The target is a class I SAM-dependent methyltransferase from Halomonas; the sequence may cover just one of its domains: MNHGTYYERSKQLDLYPHLRESVERLTGELPRTAIDMGCGAGRNALFLVERGYRVHAFDHHPLAIERLQEAGKAHLGSSLFTSQARFDEFEYPPASLITACMSLFFCHPDVFTTVWHRLTQSLSSGGMFCGHFMGPDDTWAQDESRHLTIHTPATLSTLFADDYHVITLQEQSRAGMTLMGKNKHWHTYSAILQKR
The binder is a nanobody, with both chains numbered sequentially from their first residue, and it starts as: QVQLVESGGGLVQAGGSLRLSCAASGSSLRFYIVGWYRQAPGKQRDFLAVITTDGSTKYADSVKGRFTISRDNAKNTAYLQMNSLKVEDTAVYYCAAQFPFDHVVIYWGQGTQVTVSS

In silico complex, binder last:
């Protein structure tokens, strides 16, 4: 077994089991419409398209949108809809599933509350949110110039209290390394939430 | 997603040169940051060089001036030109790719052996 390659990818790809669980918890009564916030390489968007979802995917980086359009070309305009937008620029359509995996903590703290309210309002009763939040021990959380939105278990509890039933909240804290060989400590919370 | 296959490794005498290739499939390499790494027996995997999507490069101090990373997006391939090879360069060499806005997932090749004899 190639321990280094498989282990690193497996830990990073834990998002798929978490996303897969969210899909499995949705009943067949809700429309299969999803939003992929900060879609990046498009992995979540394409996973959902393959499972019959109409997916609205957005990212502020034009290369991310170009990559997703290349990979999902057969689905564009039918089950895959892409937008180049920041979190506070995107117009959130109604959805039964919202995914923000390794993305939402890049939302600027000054607009985070607005973005959270918008995505919460767009999510159907009984719908699912699946995503990650960044904790204070993350290497990037110490760099104020990044303007990341950082949470603790207490602030997450407050964030979720009024509108969500918390299905899963799992803390991950581990050492890692960037592609450029720099040390990176990851501190994240993986969440599966169901809208009341 | 992207799959990577390294080639061009082999046996070379000290002072010699090798060019490693990293052929990509399943996705266009133009979307990815590409890096080269090596791992000698019993040691951790070491960073050597990286090339960004816009062509900017960075090198580890141990190889600067001797190694050159490049890419040919039309051939969906990245390269590591290794000159003035030393015995301590003996290792398995890996290429890796990461989408610049996916801060978590790194795709690795299987590796190619480089052996430098004195």

Every structure and every binding outcome here is a computed estimate, not a measurement, and would need an experiment to confirm it.

With the starting design as the template, what happens when two binder residues in CDR3 change together, Phe101→His and His103→Gln? Phe101 lies against the target's His61 and Ala64, while His103 sits among Phe106, Trp140 and Trp186. The double mutant comes out behind in the prediction, so the template stays. His101 now only grazes His61. Gln103 keeps Trp140 and Trp186 and reaches Met102, but no longer meets Phe106. Elsewhere, the binder's Ser28 loses its hydrogen bond to Glu70, and its Lys58 comes near the like-charged Lys182. A likely reason is that both mutations give up aromatic or nonpolar contact, though the pair can't show which one matters more.

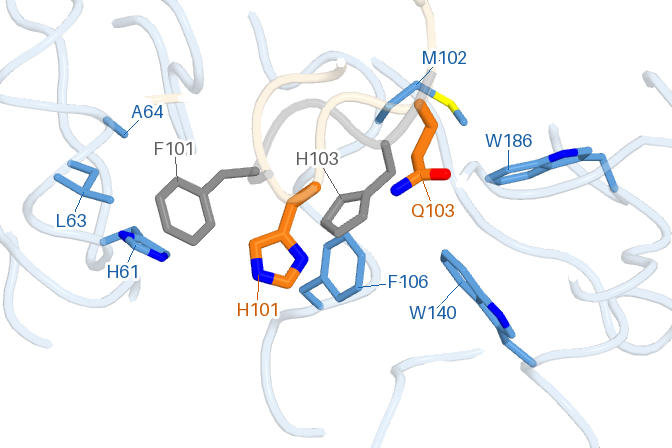
Phe101→His and His103→Gln, with the old side chains in gray, the new ones in orange and target residues including His61, Phe106, Trp140 and Trp186 in blue. Here and below, any dashes link polar atoms that lie close in one sampled model; the text goes by what most predictions agree on, which may be fewer bonds.

What does Ile106→Asn do, near the end of CDR3? In the template, Ile106 makes only light contact with the target's Leu179. The mutant is much less likely to bind, by the model, and the template is kept. The model can't settle on a placement for the mutant, so there are no new contacts to read. Asn puts a polar group where a greasy one faced Leu179, which may contribute, but so light a contact does not by itself explain so large a drop.

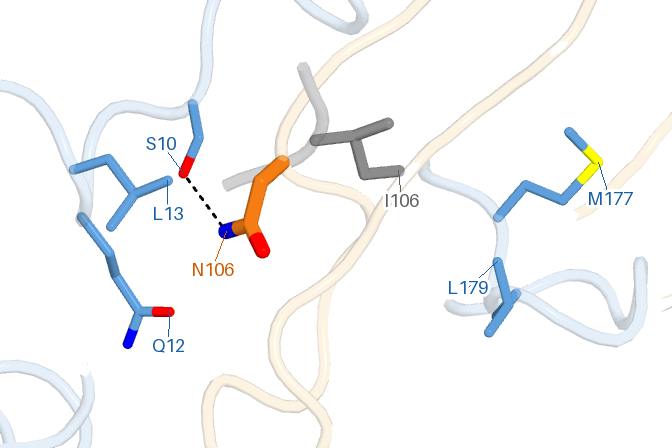
Ile106→Asn, drawn with target residues Leu13, Met177 and Leu179.

Can a smaller nonpolar side chain stand in for the ring at position 31? Phe31, in CDR1, rests on the target's Leu63, Glu66, Arg67 and Glu70, and the mutation is Phe31→Leu. It is predicted to impair binding, and the template does not change. The mutant's position is uncertain in the model, so its contacts can't be compared. Leu is still nonpolar but has no aromatic ring, and that loss is the probable cause.

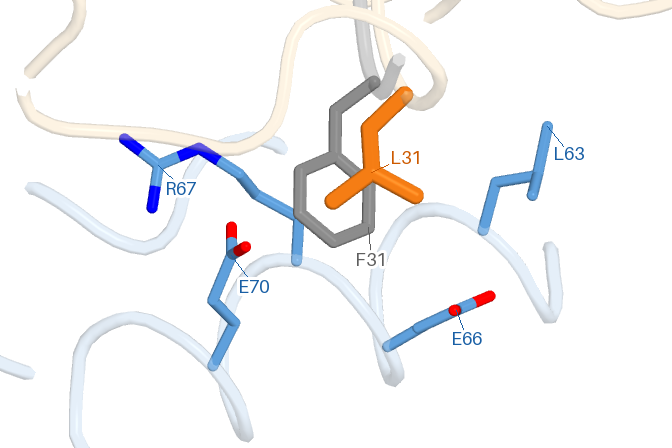
Phe31→Leu beside target residues Leu63, Glu66, Arg67 and Glu70.

What if CDR1 takes three mutations at once: Ser27→Asn, Ser28→Tyr and Phe31→Ser? In the template, Ser27 hydrogen-bonds to the target's Arg67, Ser28 hydrogen-bonds to Glu70, and Phe31 covers the same patch as before. The triple mutant is predicted to diminish binding greatly, and the template carries on unchanged. No reliable pose comes back. Replacing Phe31 with small, polar Ser probably strips away nonpolar contact, but the three mutations arrive together and their shares can't be separated.

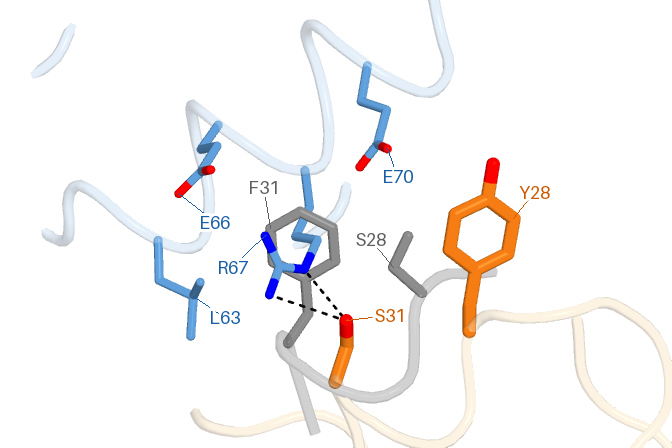
Ser28→Tyr and Phe31→Ser, shown against target residues Leu63, Glu66, Arg67 and Glu70.

How does the template respond to two aromatic mutations in CDR3, Phe99→Tyr and Ile106→Trp? Phe99 touches the target's Gly40, Ala41, Leu63, Ala64 and Arg67; Ile106 still has only its light contact with Leu179. This mutant is predicted to boost binding by a wide margin, and it becomes the new template, carrying Tyr99 and Trp106 forward. Tyr99 touches Ala41 and Arg67 and adds a hydrogen bond to Arg67, while Trp106 covers Met177, Thr178 and Leu179. The binder also shifts in its pose: Pro100 now meets His61 and Phe101 reaches Gly40 and Ala41, at the cost of hydrogen bonds from Ser28 and Tyr32 and of Phe31's contact with Leu63. The broad Trp surface and the new hydrogen bond both look helpful, but this pair doesn't divide the gain between them.

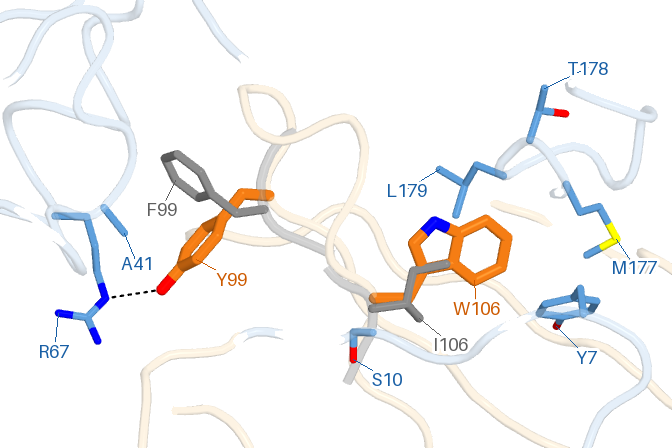
Phe99→Tyr and Ile106→Trp, with target residues Ala41, Arg67, Met177, Thr178 and Leu179.

Is there room for a much larger side chain at position 104? Val104, in CDR3, touches the target's Met102 and Trp186, and the mutation is Val104→Trp. The mutant comes out ahead in the prediction, so Trp104 joins the template. It meets the same two residues, and the binder's Trp108 gains contact with Met177. The likely advantage is size and aromaticity: Trp offers more surface to a nonpolar Met and an aromatic Trp.

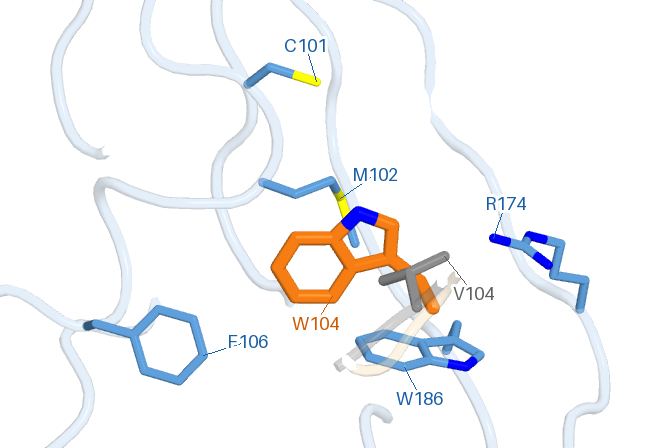
Val104→Trp near target residues Met102, Phe106, Arg174 and Trp186.

Does Phe31→Leu behave differently in this new template? Phe31 now lies on the target's Glu66, Arg67 and Glu70. The mutant is again less likely to bind, by the model, and Phe31 stays. This time the pose can be read: Leu31 makes only slight contact with Leu63 and Glu66, and its contacts with Arg67 and Glu70 are gone. A smaller side chain without a ring seems unable to cover this charged patch.

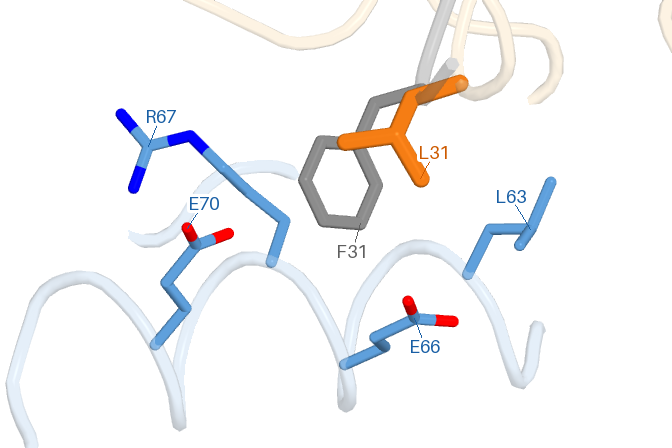
Phe31→Leu in the later template, with target residues Leu63, Glu66, Arg67 and Glu70.

What follows from His103→Pro together with Val105→Thr? In the template, His103 sits against the target's Trp140 and Val105 against Leu13. The double mutant is predicted to impair binding severely, and neither mutation is kept. The model gives no dependable placement. Pro lacks the aromatic ring that His offers Trp140, and Thr is more polar than Val beside Leu13; either could contribute, and the pair leaves the question open.

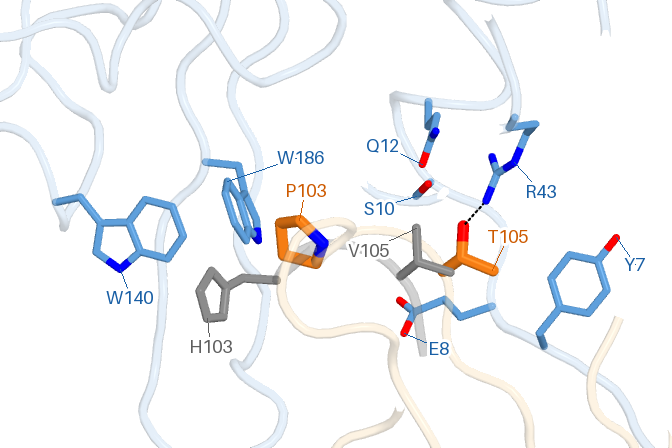
His103→Pro and Val105→Thr, drawn with target residues including Arg43, Trp140 and Trp186.

Must position 104 be aromatic, or would another nonpolar side chain do? The mutation is Trp104→Leu, taking away a ring system that touches the target's Met102 and Trp186. The mutant falls far behind in the prediction, and Trp104 remains. Its pose is too uncertain to interpret. Leu is nonpolar but smaller and not aromatic, which fits the direction of the change. The size is harder to explain, since the smaller Val was tolerated here in an earlier template.

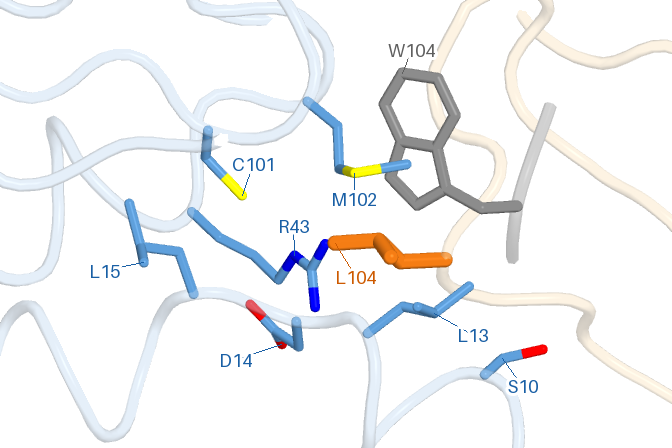
Trp104→Leu, with target residues Leu13, Arg43, Cys101 and Met102 among those shown.

Would a negative charge suit position 99, opposite an arginine? This mutant combines Tyr99→Asp with Ser27→Leu in CDR1. Tyr99 touches the target's Ala41 and Arg67 and hydrogen-bonds to Arg67; Ser27 only skims Arg67. Binding is predicted to diminish sharply, and the template holds. Asp99 does form a salt bridge with Arg67, but the binder shifts, Pro100 leaves His61 and Phe101 leaves Ala41. Leu27 finds no lasting contact, although Tyr32 gains Arg67 and Trp104 gains Arg174. The new salt bridge apparently doesn't make up for the lost aromatic contact, with the caveat that Leu27 came along too.

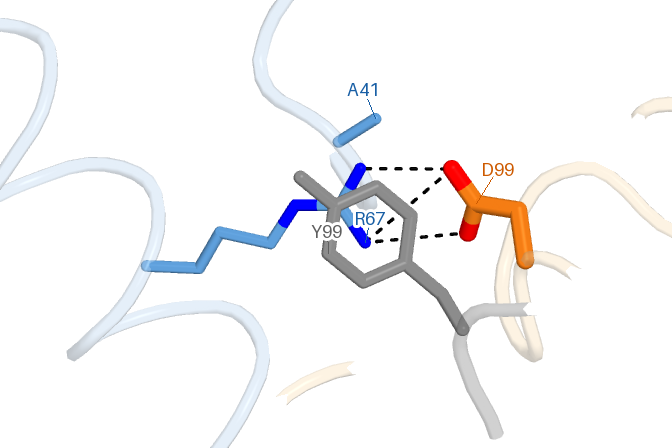
Tyr99→Asp beside target residues Ala41 and Arg67.

What about three mutations spread over two loops, Arg30→Lys, Tyr99→Val and His103→Leu? In the template, Arg30 forms salt bridges with the target's Glu66 and Glu70, Tyr99 holds Ala41 and Arg67, and His103 rests on Trp140. The triple mutant is far less likely to bind, by the model, so all three original residues stay. There is no trustworthy pose to compare. Lys keeps the positive charge, whereas Val can't supply Tyr99's side-chain hydrogen bond and Leu lacks the ring of His; these are plausible costs, not separately tested ones.

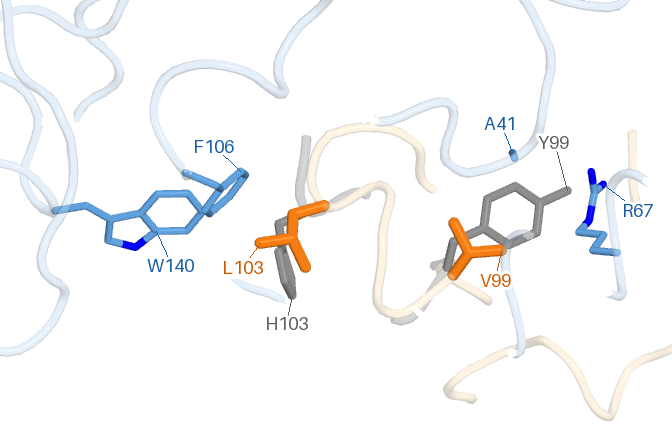
Tyr99→Val and His103→Leu, with target residues Ala41, Arg67, Phe106 and Trp140.

How do Phe31→Leu and Trp104→Val fare as a pair? Phe31 covers the target's Glu66, Arg67 and Glu70, and Trp104 covers Met102 and Trp186. The pair is predicted to impair binding heavily, and the template is unchanged. Leu31 has no steady partner on the target, and Val104 keeps Met102 but loses Trp186. The pose shifts, bringing the binder's Tyr37 onto Leu179 and Val50 onto Met180, yet these gains don't rescue the prediction. Both mutations shrink an aromatic side chain, which probably costs contact at two places at once.

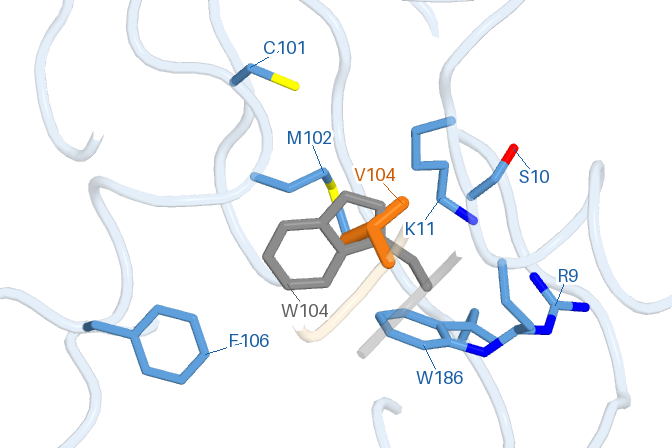
Trp104→Val near target residues Met102, Phe106 and Trp186.

What happens with Ile33→Arg, Trp104→Tyr and Val105→Pro together? Ile33, in CDR1, lies against the target's Leu179; Trp104 meets Met102 and Trp186; Val105 meets Leu13. The mutant comes out far behind in the prediction, and the template goes forward as it was. The model is unsure where the mutant sits. Placing a charged Arg against nonpolar Leu179 is a reasonable suspect, but this combination can't convict it, nor can it show whether Tyr would serve at 104 on its own.

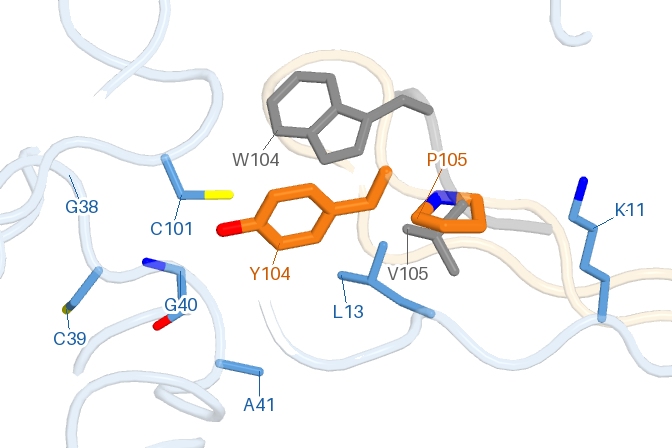
Trp104→Tyr and Val105→Pro, with the mutant laid onto the earlier design's pose near target residues Leu13, Gly40, Ala41 and Cys101.

Can the template take charges in CDR3, with Pro100→Arg and Trp106→Glu, alongside Phe31→Leu? Pro100 touches the target's His61, Trp106 spans Met177, Thr178 and Leu179, and Phe31 keeps its place on Glu66, Arg67 and Glu70. The prediction is of strongly diminished binding, and none of the three is adopted. No clear pose emerges. Phe31→Leu alone is a plainer setback in this same template, so the other two probably add to the loss. Glu is a poor match for the nonpolar Met177 and Leu179, but its share is unproven.

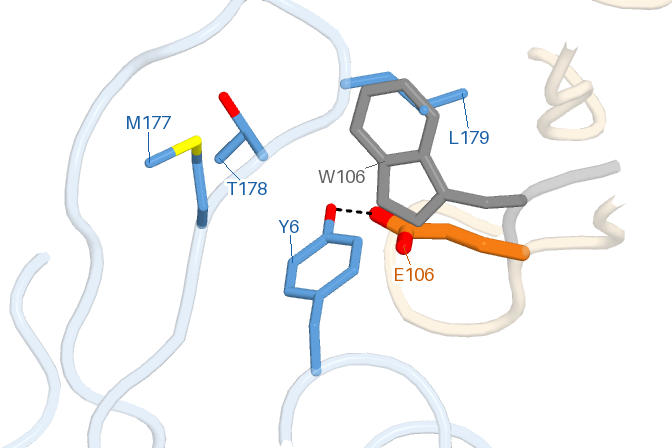
Trp106→Glu with target residues Tyr6, Met177, Thr178 and Leu179.

What if three contacts are trimmed or swapped at once, through Lys58→Tyr in CDR2 and Gln98→Ala and Phe101→Val in CDR3? Lys58 touches the target's Met180, Gln98 touches Leu179, and Phe101 is surrounded by Gly40, Ala41, His61, Leu63 and Ala64. The mutant is much less likely to bind, by the model, and the template stays. Its placement is not reliable enough to read. Phe101 has the most contact to lose, so its reduction to Val may weigh heavily, though nothing here isolates it.

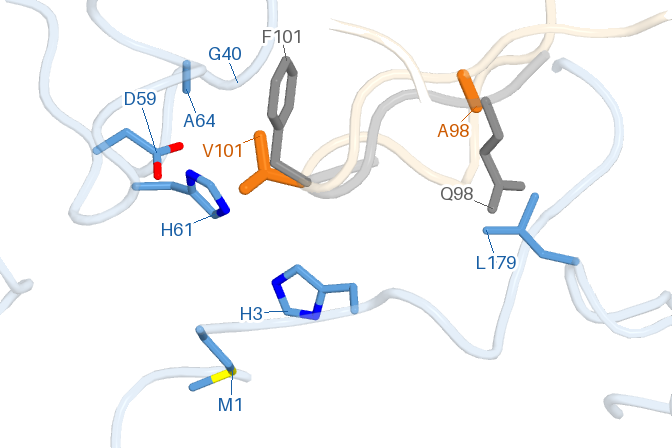
Gln98→Ala and Phe101→Val, shown with target residues including Gly40, His61, Ala64 and Leu179.

How much does a single hydroxyl matter at position 99? Tyr99→Phe removes only that group from a residue that touches the target's Ala41 and Arg67 and hydrogen-bonds to Arg67. The mutant is predicted to impair binding by a large amount, so Tyr99 is retained. Phe99 actually touches more of the surface, reaching Gly40, Ala41, Ala64 and Arg67, and the binder's Gln1 gains a hydrogen bond to Asp14 while Tyr37 gains Leu179. However, the hydrogen bond to Arg67 is gone, and Phe101 loses Gly40, Ala41 and Leu63. With only one mutation, the ring alone is evidently not enough in this template; the missing polar group is the likely cause.

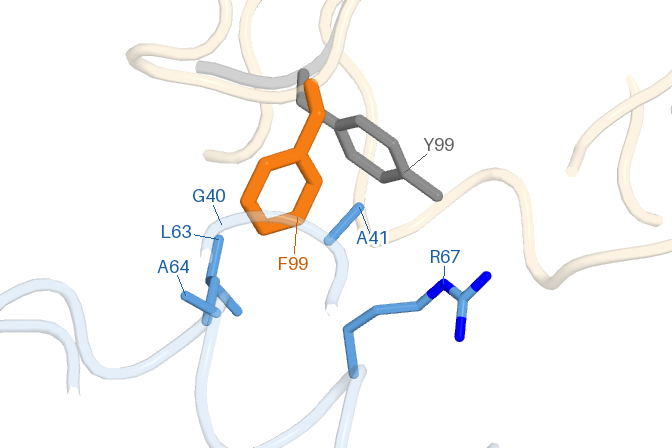
Tyr99→Phe, with target residues Gly40, Ala41, Leu63, Ala64 and Arg67.

What do Phe31→Tyr, Val50→Tyr and Lys58→Thr do together? Phe31 lies on the target's Glu66, Arg67 and Glu70, Val50 in CDR2 has no steady contact, and Lys58 touches Met180. The mutant is predicted to improve binding, and all three mutations enter the template. Tyr31 keeps its predecessor's contacts and adds a hydrogen bond to Glu70, Tyr50 reaches Leu179, and Thr58 barely meets Met180. The pose shifts and Gln98 loses Leu179. A ring that also carries a polar group suits a patch with charged residues, which may explain part of the gain, but the three mutations are not separated.

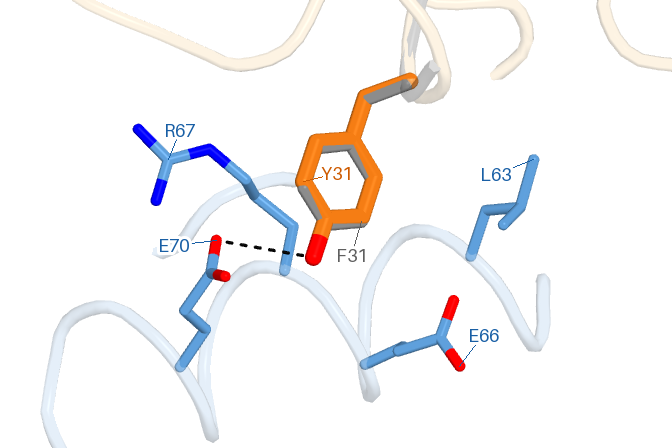
Phe31→Tyr beside target residues Leu63, Glu66, Arg67 and Glu70.

This last template is the best design overall, and it is predicted to bind far better than the starting one. It differs from the start by Tyr31, Tyr50, Thr58, Tyr99, Trp104 and Trp106: QVQLVESGGGLVQAGGSLRLSCAASGSSLRYYIVGWYRQAPGKQRDFLAYITTDGSTTYADSVKGRFTISRDNAKNTAYLQMNSLKVEDTAVYYCAAQYPFDHWVWYWGQGTQVTVSS

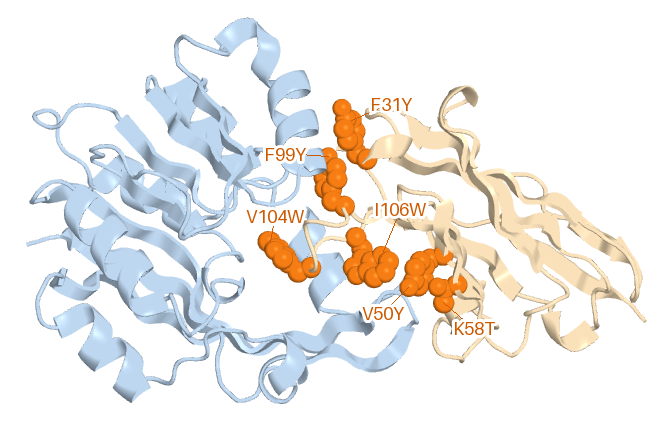
The whole final complex, with the target in pale blue, the binder in pale orange and the side chains that differ from the start as orange spheres.

So what does this target want from a binder? The predictions favor aromatic side chains at a few key positions, with a polar group where the target is charged. At position 31, a ring should cover Glu66, Arg67 and Glu70. Leu falls behind there in two templates, and Tyr, which can also hydrogen-bond to Glu70, belongs to the best design, though it arrived with two other mutations. At position 99, Tyr is favored for its contact with Ala41 and Arg67 and its hydrogen bond to Arg67; in the later template, losing just the hydroxyl is costly.

At position 104, a large aromatic side chain suits Met102 and Trp186. Trp beats Val when tested alone, and Leu is a poor replacement. At position 106, Trp covers Met177, Thr178 and Leu179. Its benefit was seen only alongside Tyr99, but polar Asn does badly there in the starting design, and Glu appears only in a losing combination.

Other positions call for caution. Keeping Phe101 in its pocket of Gly40, Ala41, His61, Leu63 and Ala64, His103 near Trp140 and Trp186, Arg30 paired with Glu66, and Ile33 against Leu179 is the safer course, since every change tried at them sits in a losing combination, though none was tested alone. Tyr50 and Thr58 come with the final gain, but their own effects are unknown. What the predictions advise against most clearly is shrinking the aromatic residues at 31 and 104, or removing the polar group from Tyr99.